Target (Lysozyme inhibitor LprI-like N-terminal domain-containing protein, Vibrio ezurae): MGMNDCYAKEYQSWDSELNRAYNALGGSNNEGLKIAQRDWIRFRDSQLNYLKAEFDNRQGTKWILEYDVLRNRLIKEQVERLQIIYHTDN
Starting design (antibody Fv, heavy-chain then light-chain variable domain): VH: QVQLLESGAVLARPGTSVKISCKASGFTITDYAMHWVKQRPGQGLEWIGGNEPDDGDTMYDPKFQGRVTITADTSTSTVFMELSSLRSEDTAVYYCARVYFPSLAYWGQGTLVTVSS VL: DIQMTQSPSSLSASVGDRVTITCKASQDIKDDLSWYQQKPEKAPKSLIYYSDLLSDGVPSRFSGSGSGTDYTLTISSLQPEDFATYYCLQLRVLPATFGGGTKVEIK

Residues are numbered sequentially along each chain. The site lies mostly on helices of the target, with a short loop, G26 to N29, at its edge. It is rich in positive charge (K34, R38, R42 and R71), with acidic D15 and E31 and a greasier patch around Y22 and I41. The heavy chain covers the D15, S16, N19 and R20 side, and F101 in its third loop reaches Y22, Q37 and I41. The light chain sets a row of aspartates against the lysine and arginines. Every structure and verdict here is a prediction model's view of the interface, not a laboratory result.

Step 1: heavy-chain Y32R with light-chain Y50F

The mutations were Y to R at heavy-chain position 32 and Y to F at light-chain position 50. Heavy-chain Y32, in the first loop, hydrogen-bonded to target Q12 and D15 and packed against D15, S16 and N19. Light-chain Y50, in the second loop, lay against K34 and R38, and its backbone hydrogen-bonded to R38.

Where both mutations were made, this binder's predicted affinity slipped by a wide margin, so the starting design remained the reference. Neither new residue could be placed with confidence, so there are no new contacts to read. One possible reason is that arginine gave up the tyrosine's aromatic packing, but the pair cannot be separated.

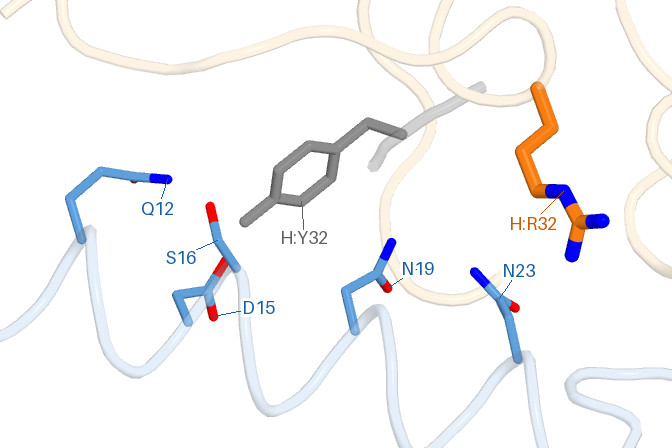
Heavy-chain Y32R laid onto the earlier pose, with the old side chain in gray, the new one in orange and target residues Q12, D15, S16, N19 and N23 in blue. Here and below, any dashes link polar atoms that lie close in one sampled model; a bond that most other predictions lack is treated as absent in the text.

Step 2: light-chain Y50D with light-chain R92Y

Position 50 changed again, this time from Y to D, along with R to Y at light-chain position 92. Y50 made the K34 and R38 contacts described above. R92, in the third loop, formed a salt bridge with target E31 while sitting uncomfortably close to the like charge of K34.

Scored as a pair, the variant drew a predicted verdict of detrimental, and the reference stood. D50 did form a salt bridge with R38, but light-chain D52 lost its own to the same arginine, and light-chain D31 no longer packed there. Y92 made only marginal contact with E31 and K34. The likely reason is that charge pairing was reshuffled rather than added, while the bond to E31 disappeared.

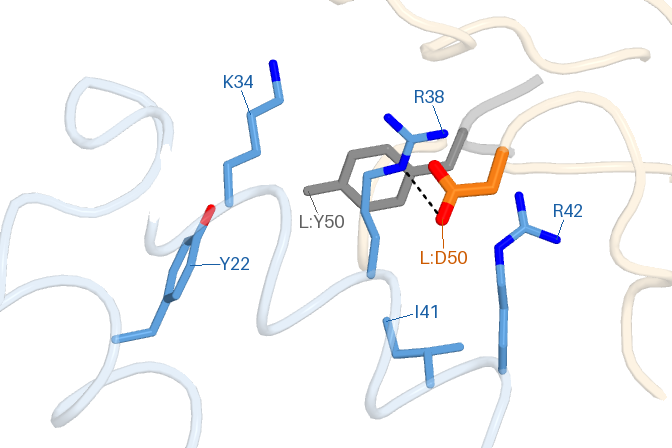
Light-chain Y50D beside target residues Y22, K34, R38, I41 and R42.

Step 3: heavy-chain D31E with light-chain D32N

These mutations were D to E at heavy-chain position 31 and D to N at light-chain position 32, both in first loops. Heavy-chain D31 packed on target S16, hydrogen-bonded to N19 through its backbone and formed a salt bridge with R20. Light-chain D32 formed a salt bridge with K34.

As for the D31E and D32N pair, the binder was predicted to end up binding much worse, and the reference was kept. The model did not settle on a trustworthy position for either residue. Asparagine has no charge to offer K34, which may have contributed, but the longer glutamate was changed at the same time.

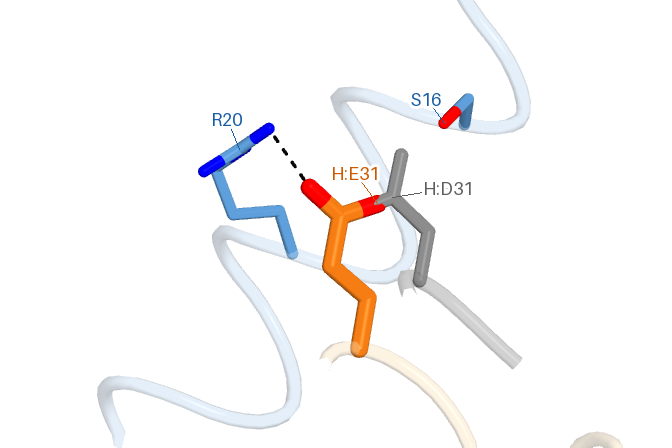
Heavy-chain D31E near target residues S16 and R20.

Step 4: heavy-chain F101P with light-chain R92Y

Two changes were made to the binder: F to P at heavy-chain position 101 and, once more, R to Y at light-chain position 92. F101 packed against target Y22, Q37 and I41, while R92 held its salt bridge with E31.

The predicted outcome for binding was a steep decline, and the reference did not move. Again, neither replacement had a reliable placement. Proline is smaller than phenylalanine and not aromatic, so it probably could not fill the same space, though the loss of R92's charge may have mattered too.

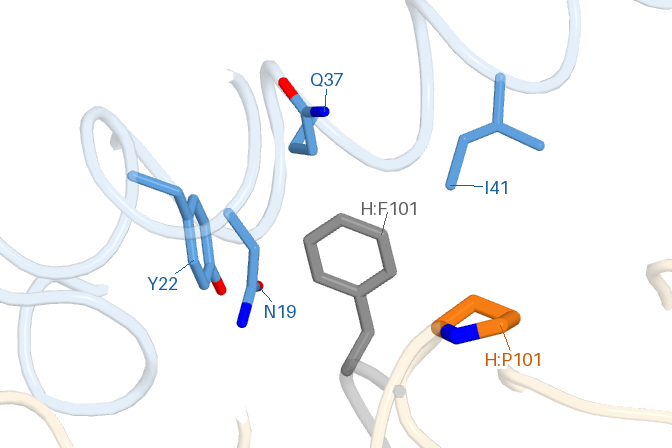
Heavy-chain F101P with target residues N19, Y22, Q37 and I41.

Step 5: light-chain D31E with light-chain D52W

Here D became E at light-chain position 31 and W at light-chain position 52. D31 packed on target R38 and formed a salt bridge with it. D52, in the second loop, formed salt bridges with both R38 and R42.

Where these two mutations were made, the binder's predicted affinity slipped sharply, leaving the reference unchanged. No dependable contacts were modelled for E31 or W52. A plausible reason is that tryptophan cannot replace the negative charge that D52 offered two arginines, but D31E was never tested apart from it.

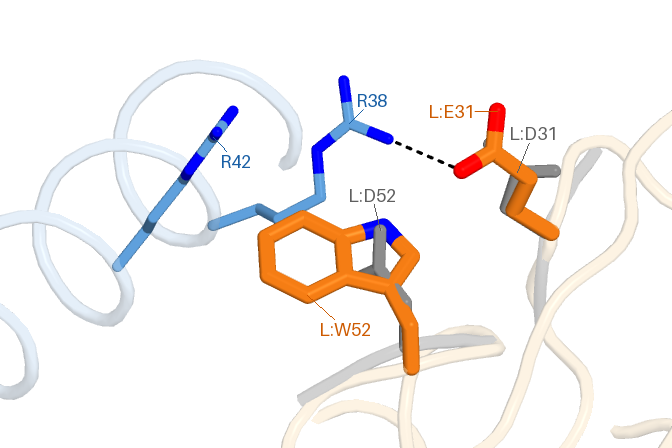
Light-chain D31E and D52W around target residues R38 and R42.

Step 6: heavy-chain D54V

This was a single mutation, D to V at heavy-chain position 54, in the second loop. D54 sat at the edge of the interface and made only slight contact with target N23.

Scored alone, the D54V variant earned a predicted verdict of beneficial and became the new reference. V54 packed on target G26. The likely reason is that a small, greasy side chain suits this glycine-containing loop better than an aspartate with no charged partner.

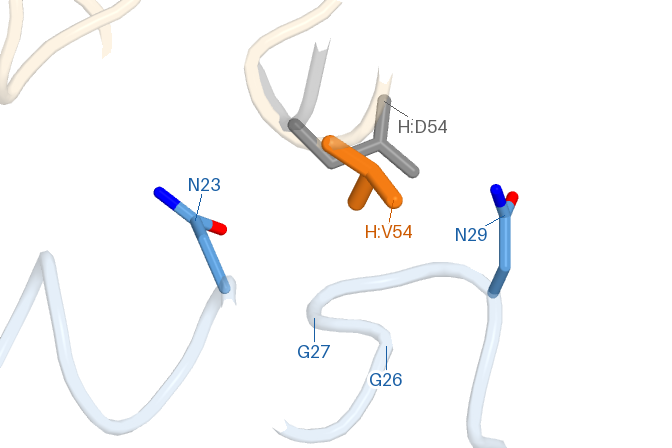
Heavy-chain D54V near target residues N23, G26, G27 and N29.

Step 7: heavy-chain F101Y with light-chain L53I

Starting now from the V54 design, the mutations were F to Y at heavy-chain position 101 and L to I at light-chain position 53. F101 still packed on target Y22, Q37 and I41; L53, in the second loop, packed on I41 and R42.

As for this pair, the binder was predicted to end up binding worse, so the V54 design stayed the reference. Y101 was left with only faint contact to N19 and Y22, while I53 kept the contacts of L53. Light-chain D52 also lost its salt bridge with R38. The lost packing at 101 fits the decline, but the contacts do not show why so similar a side chain moved away.

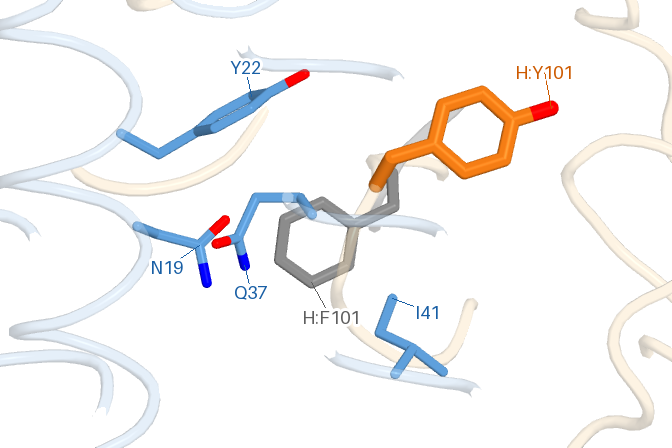
Heavy-chain F101Y with target residues N19, Y22, Q37 and I41.

Step 8: heavy-chain G26R with heavy-chain Y32N

Two first-loop residues changed: G to R at heavy-chain position 26 and Y to N at heavy-chain position 32. G26 only grazed target Q12. Y32 made its hydrogen bonds to Q12 and D15 and its packing on D15, S16 and N19.

The predicted outcome for binding was a decline, and the reference was retained. R26 sat near the like charge of target K9, and N32 kept a single hydrogen bond, to N19. Heavy-chain Y100 gained packing on D15 and N19, evidently without making up the difference. Charge repulsion and the loss of an aromatic ring both offer reasonable explanations, and this pair cannot rank them.

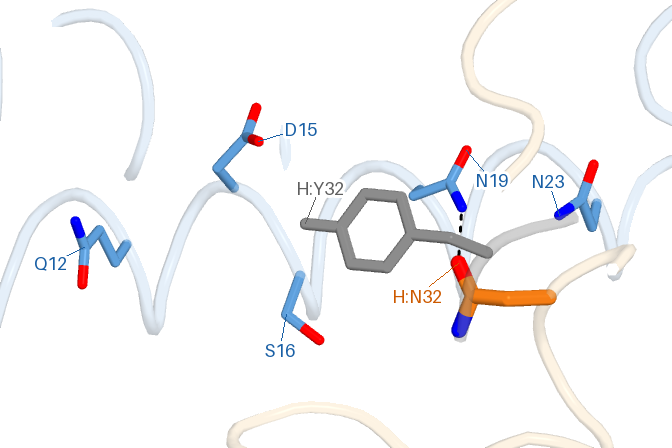
Heavy-chain Y32N among target residues Q12, D15, S16, N19 and N23.

Step 9: heavy-chain P53N with heavy-chain F101M

The mutations were P to N at heavy-chain position 53, in the second loop, and F to M at heavy-chain position 101. P53 packed on target N23, and F101 on Y22, Q37 and I41.

Where both were made, predicted affinity slipped, and the reference held. N53 hydrogen-bonded to target S28, but neighboring V54 lost its packing on G26. M101 still reached Q37 and I41 but no longer packed on Y22. Methionine has no aromatic ring to set against Y22, which may explain part of the loss.

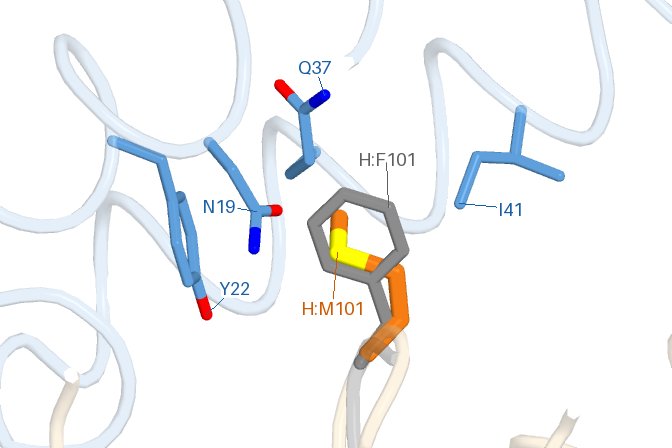
Heavy-chain F101M with target residues N19, Y22, Q37 and I41.

Step 10: heavy-chain Y100Q with heavy-chain A105D

Both mutations fell in the third heavy-chain loop: Y to Q at position 100 and A to D at position 105. Y100 hydrogen-bonded to target D15, while A105 had no steady contact with the target.

Scored together, the variant received a strongly detrimental predicted verdict, and the reference remained in place. Q100 hydrogen-bonded to both D15 and N19, and D105 still touched nothing steadily. Meanwhile, F101 lost its packing on Q37 and I41. That loss is consistent with the result, but the contacts do not show which mutation caused it.

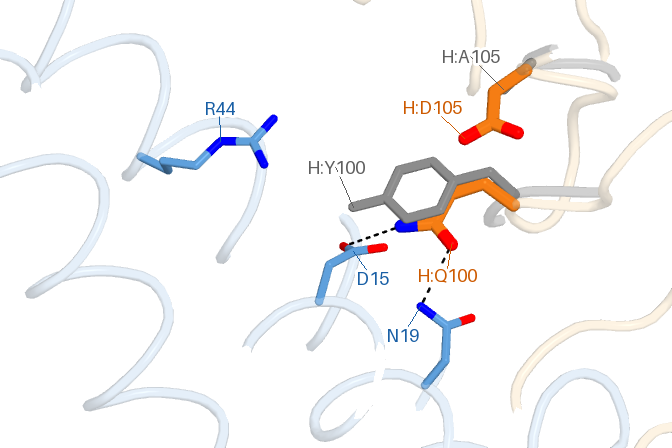
Heavy-chain Y100Q and A105D with target residues D15, N19 and R44.

Step 11: heavy-chain P102A with light-chain Y50W

The mutations were P to A at heavy-chain position 102 and Y to W at light-chain position 50. P102 made only slight contact with target K34. Y50 packed on K34 and R38, with its backbone bonded to R38.

As for this pair, the binder was predicted to end up binding better, and the variant became the new reference. A102 had no steady contact. W50 packed on Y22, K34, Q37, R38 and I41 and kept the backbone bond to R38. The larger aromatic surface of tryptophan is the likeliest reason, although P102A was never tested separately.

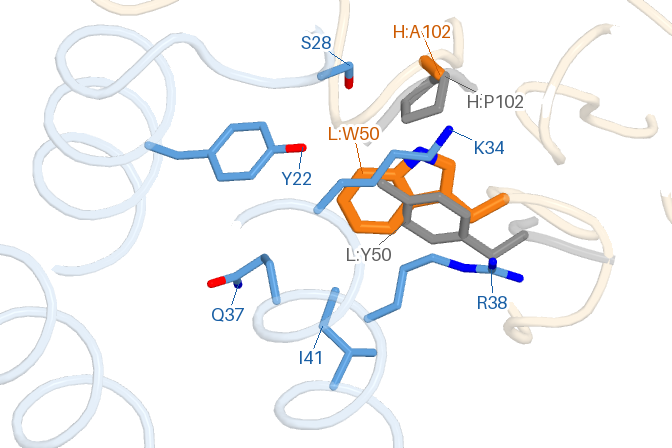
Light-chain Y50W and heavy-chain P102A near target residues Y22, S28, K34, Q37, R38 and I41.

Step 12: heavy-chain Y100Q with heavy-chain F101Y

Two mutations seen before, each then with a different partner, were now made together: Y to Q at heavy-chain position 100 and F to Y at heavy-chain position 101. In the W50 design, Y100 hydrogen-bonded to and packed on target D15, and F101 packed on Y22, Q37 and I41.

The predicted outcome for binding was an improvement, and this variant became the reference. Q100 hydrogen-bonded to D15 and N19 and packed on N19. Y101 kept all the packing of F101 and added a hydrogen bond to Q37. The likely reason is added polar contact without lost aromatic packing, a benefit shared by the pair and perhaps dependent on the earlier changes.

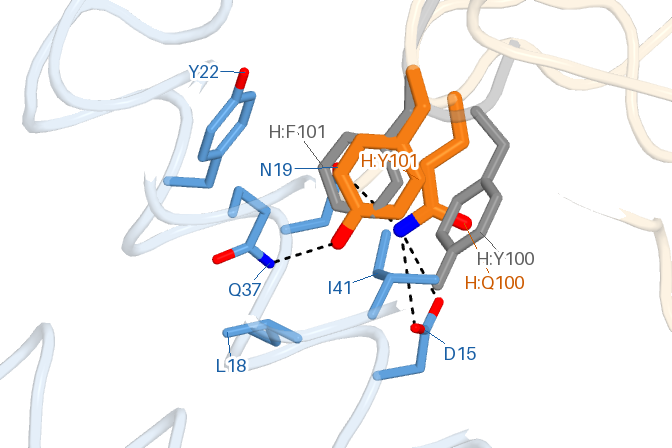
Heavy-chain Y100Q and F101Y with target residues D15, L18, N19, Y22, Q37 and I41.

Step 13: heavy-chain D31N with light-chain L54Q

D became N at heavy-chain position 31, and L became Q at light-chain position 54. D31 hydrogen-bonded to target S16 and N19, packed on S16 and R20, and formed a salt bridge with R20. L54 had no steady contact.

Where these mutations were made, predicted affinity was essentially preserved, so the reference was not replaced. N31 lost the salt bridge but kept the hydrogen bonds and packing; Q54 still touched nothing steadily. Asparagine is polar and close to aspartate in size, which probably explains the tolerance.

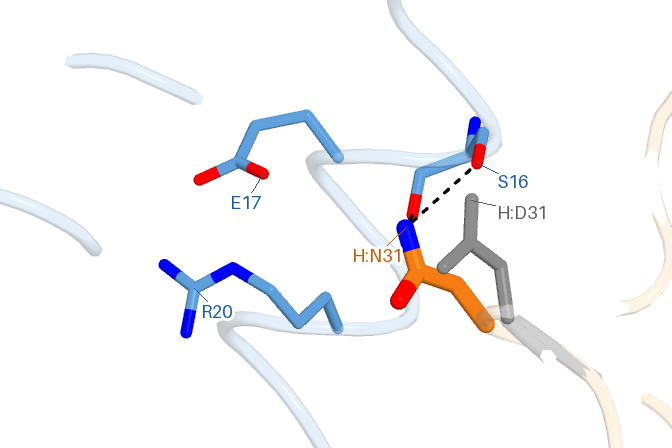
Heavy-chain D31N near target residues S16, E17 and R20.

Step 14: heavy-chain R98W

This single mutation changed R to W at heavy-chain position 98, at the base of the third loop. R98 formed a salt bridge with target D15 and a hydrogen bond to Q12.

Scored alone, the R98W variant drew a predicted verdict of detrimental, and the reference stayed. W98 only brushed Q12, and nearby Q100 lost its contacts with N19. Tryptophan carries no positive charge to pair with D15, the likely core of the problem.

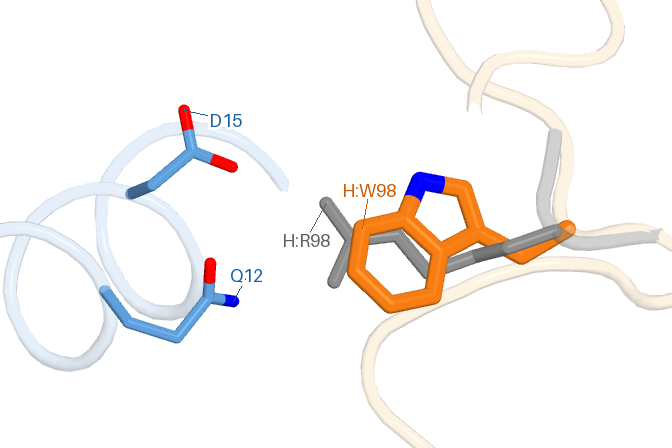
Heavy-chain R98W beside target residues Q12 and D15.

Step 15: heavy-chain G26A

G became A at heavy-chain position 26, where the glycine made only marginal contact with target Q12.

As for G26A, the binder was predicted to end up binding about as well as before, and the reference was unchanged. A26 touched Q12 just as lightly. Adding one small, uncharged group at the rim probably changed too little to matter.

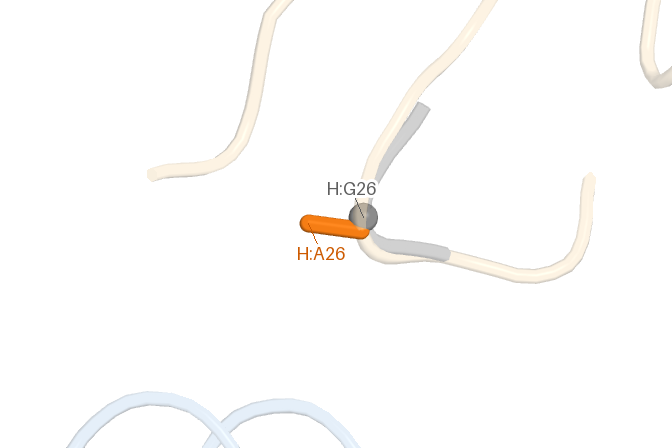
Heavy-chain G26A, at a spot with no target residue close enough to be drawn.

The best design

The best design was the one reached in step 12. It carries heavy-chain D54V, P102A, Y100Q and F101Y and light-chain Y50W, and is predicted to bind far better than the start.

Final design: VH: QVQLLESGAVLARPGTSVKISCKASGFTITDYAMHWVKQRPGQGLEWIGGNEPVDGDTMYDPKFQGRVTITADTSTSTVFMELSSLRSEDTAVYYCARVQYASLAYWGQGTLVTVSS VL: DIQMTQSPSSLSASVGDRVTITCKASQDIKDDLSWYQQKPEKAPKSLIYWSDLLSDGVPSRFSGSGSGTDYTLTISSLQPEDFATYYCLQLRVLPATFGGGTKVEIK

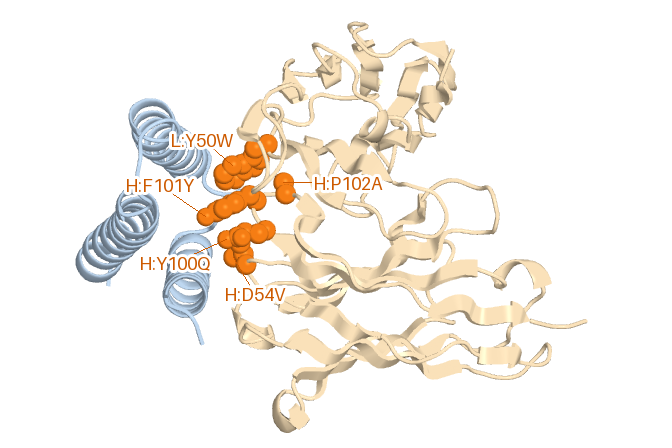
The whole final complex, with the target in pale blue, the binder in pale orange and the side chains that differ from the start as orange spheres.

What this target wants from a binder

The predictions favor acids on the light chain facing the target's positive charges: D31 and D52 toward R38, D52 also toward R42, D32 toward K34 and D56 toward R71. Mutations at 31, 32 and 52 came only in losing pairs, and D56 was never changed, so this rests partly on contacts alone. The reverse charge suits the target's acids. Heavy-chain R98 pairs with D15, and its loss hurt on its own; light-chain R92 pairs with E31, though both R92Y trials had partners.

Around Y22, Q37 and I41, the predictions favor broad aromatic side chains. Tryptophan looks best at light-chain position 50, where phenylalanine and aspartate appeared in losing pairs. At heavy-chain position 101, proline and methionine fared poorly in pairs, while tyrosine lost in one setting and won in another. Glutamine at heavy-chain position 100 was just as dependent on its company.

Heavy-chain Y32 is best kept, since arginine and asparagine both came with losses. Position 31 tolerated asparagine, but glutamate appeared in a poor pair. Near the G26 loop, a small greasy residue such as V54 is favored. At heavy-chain position 26, alanine is tolerated, while arginine, close to K9, is a risk.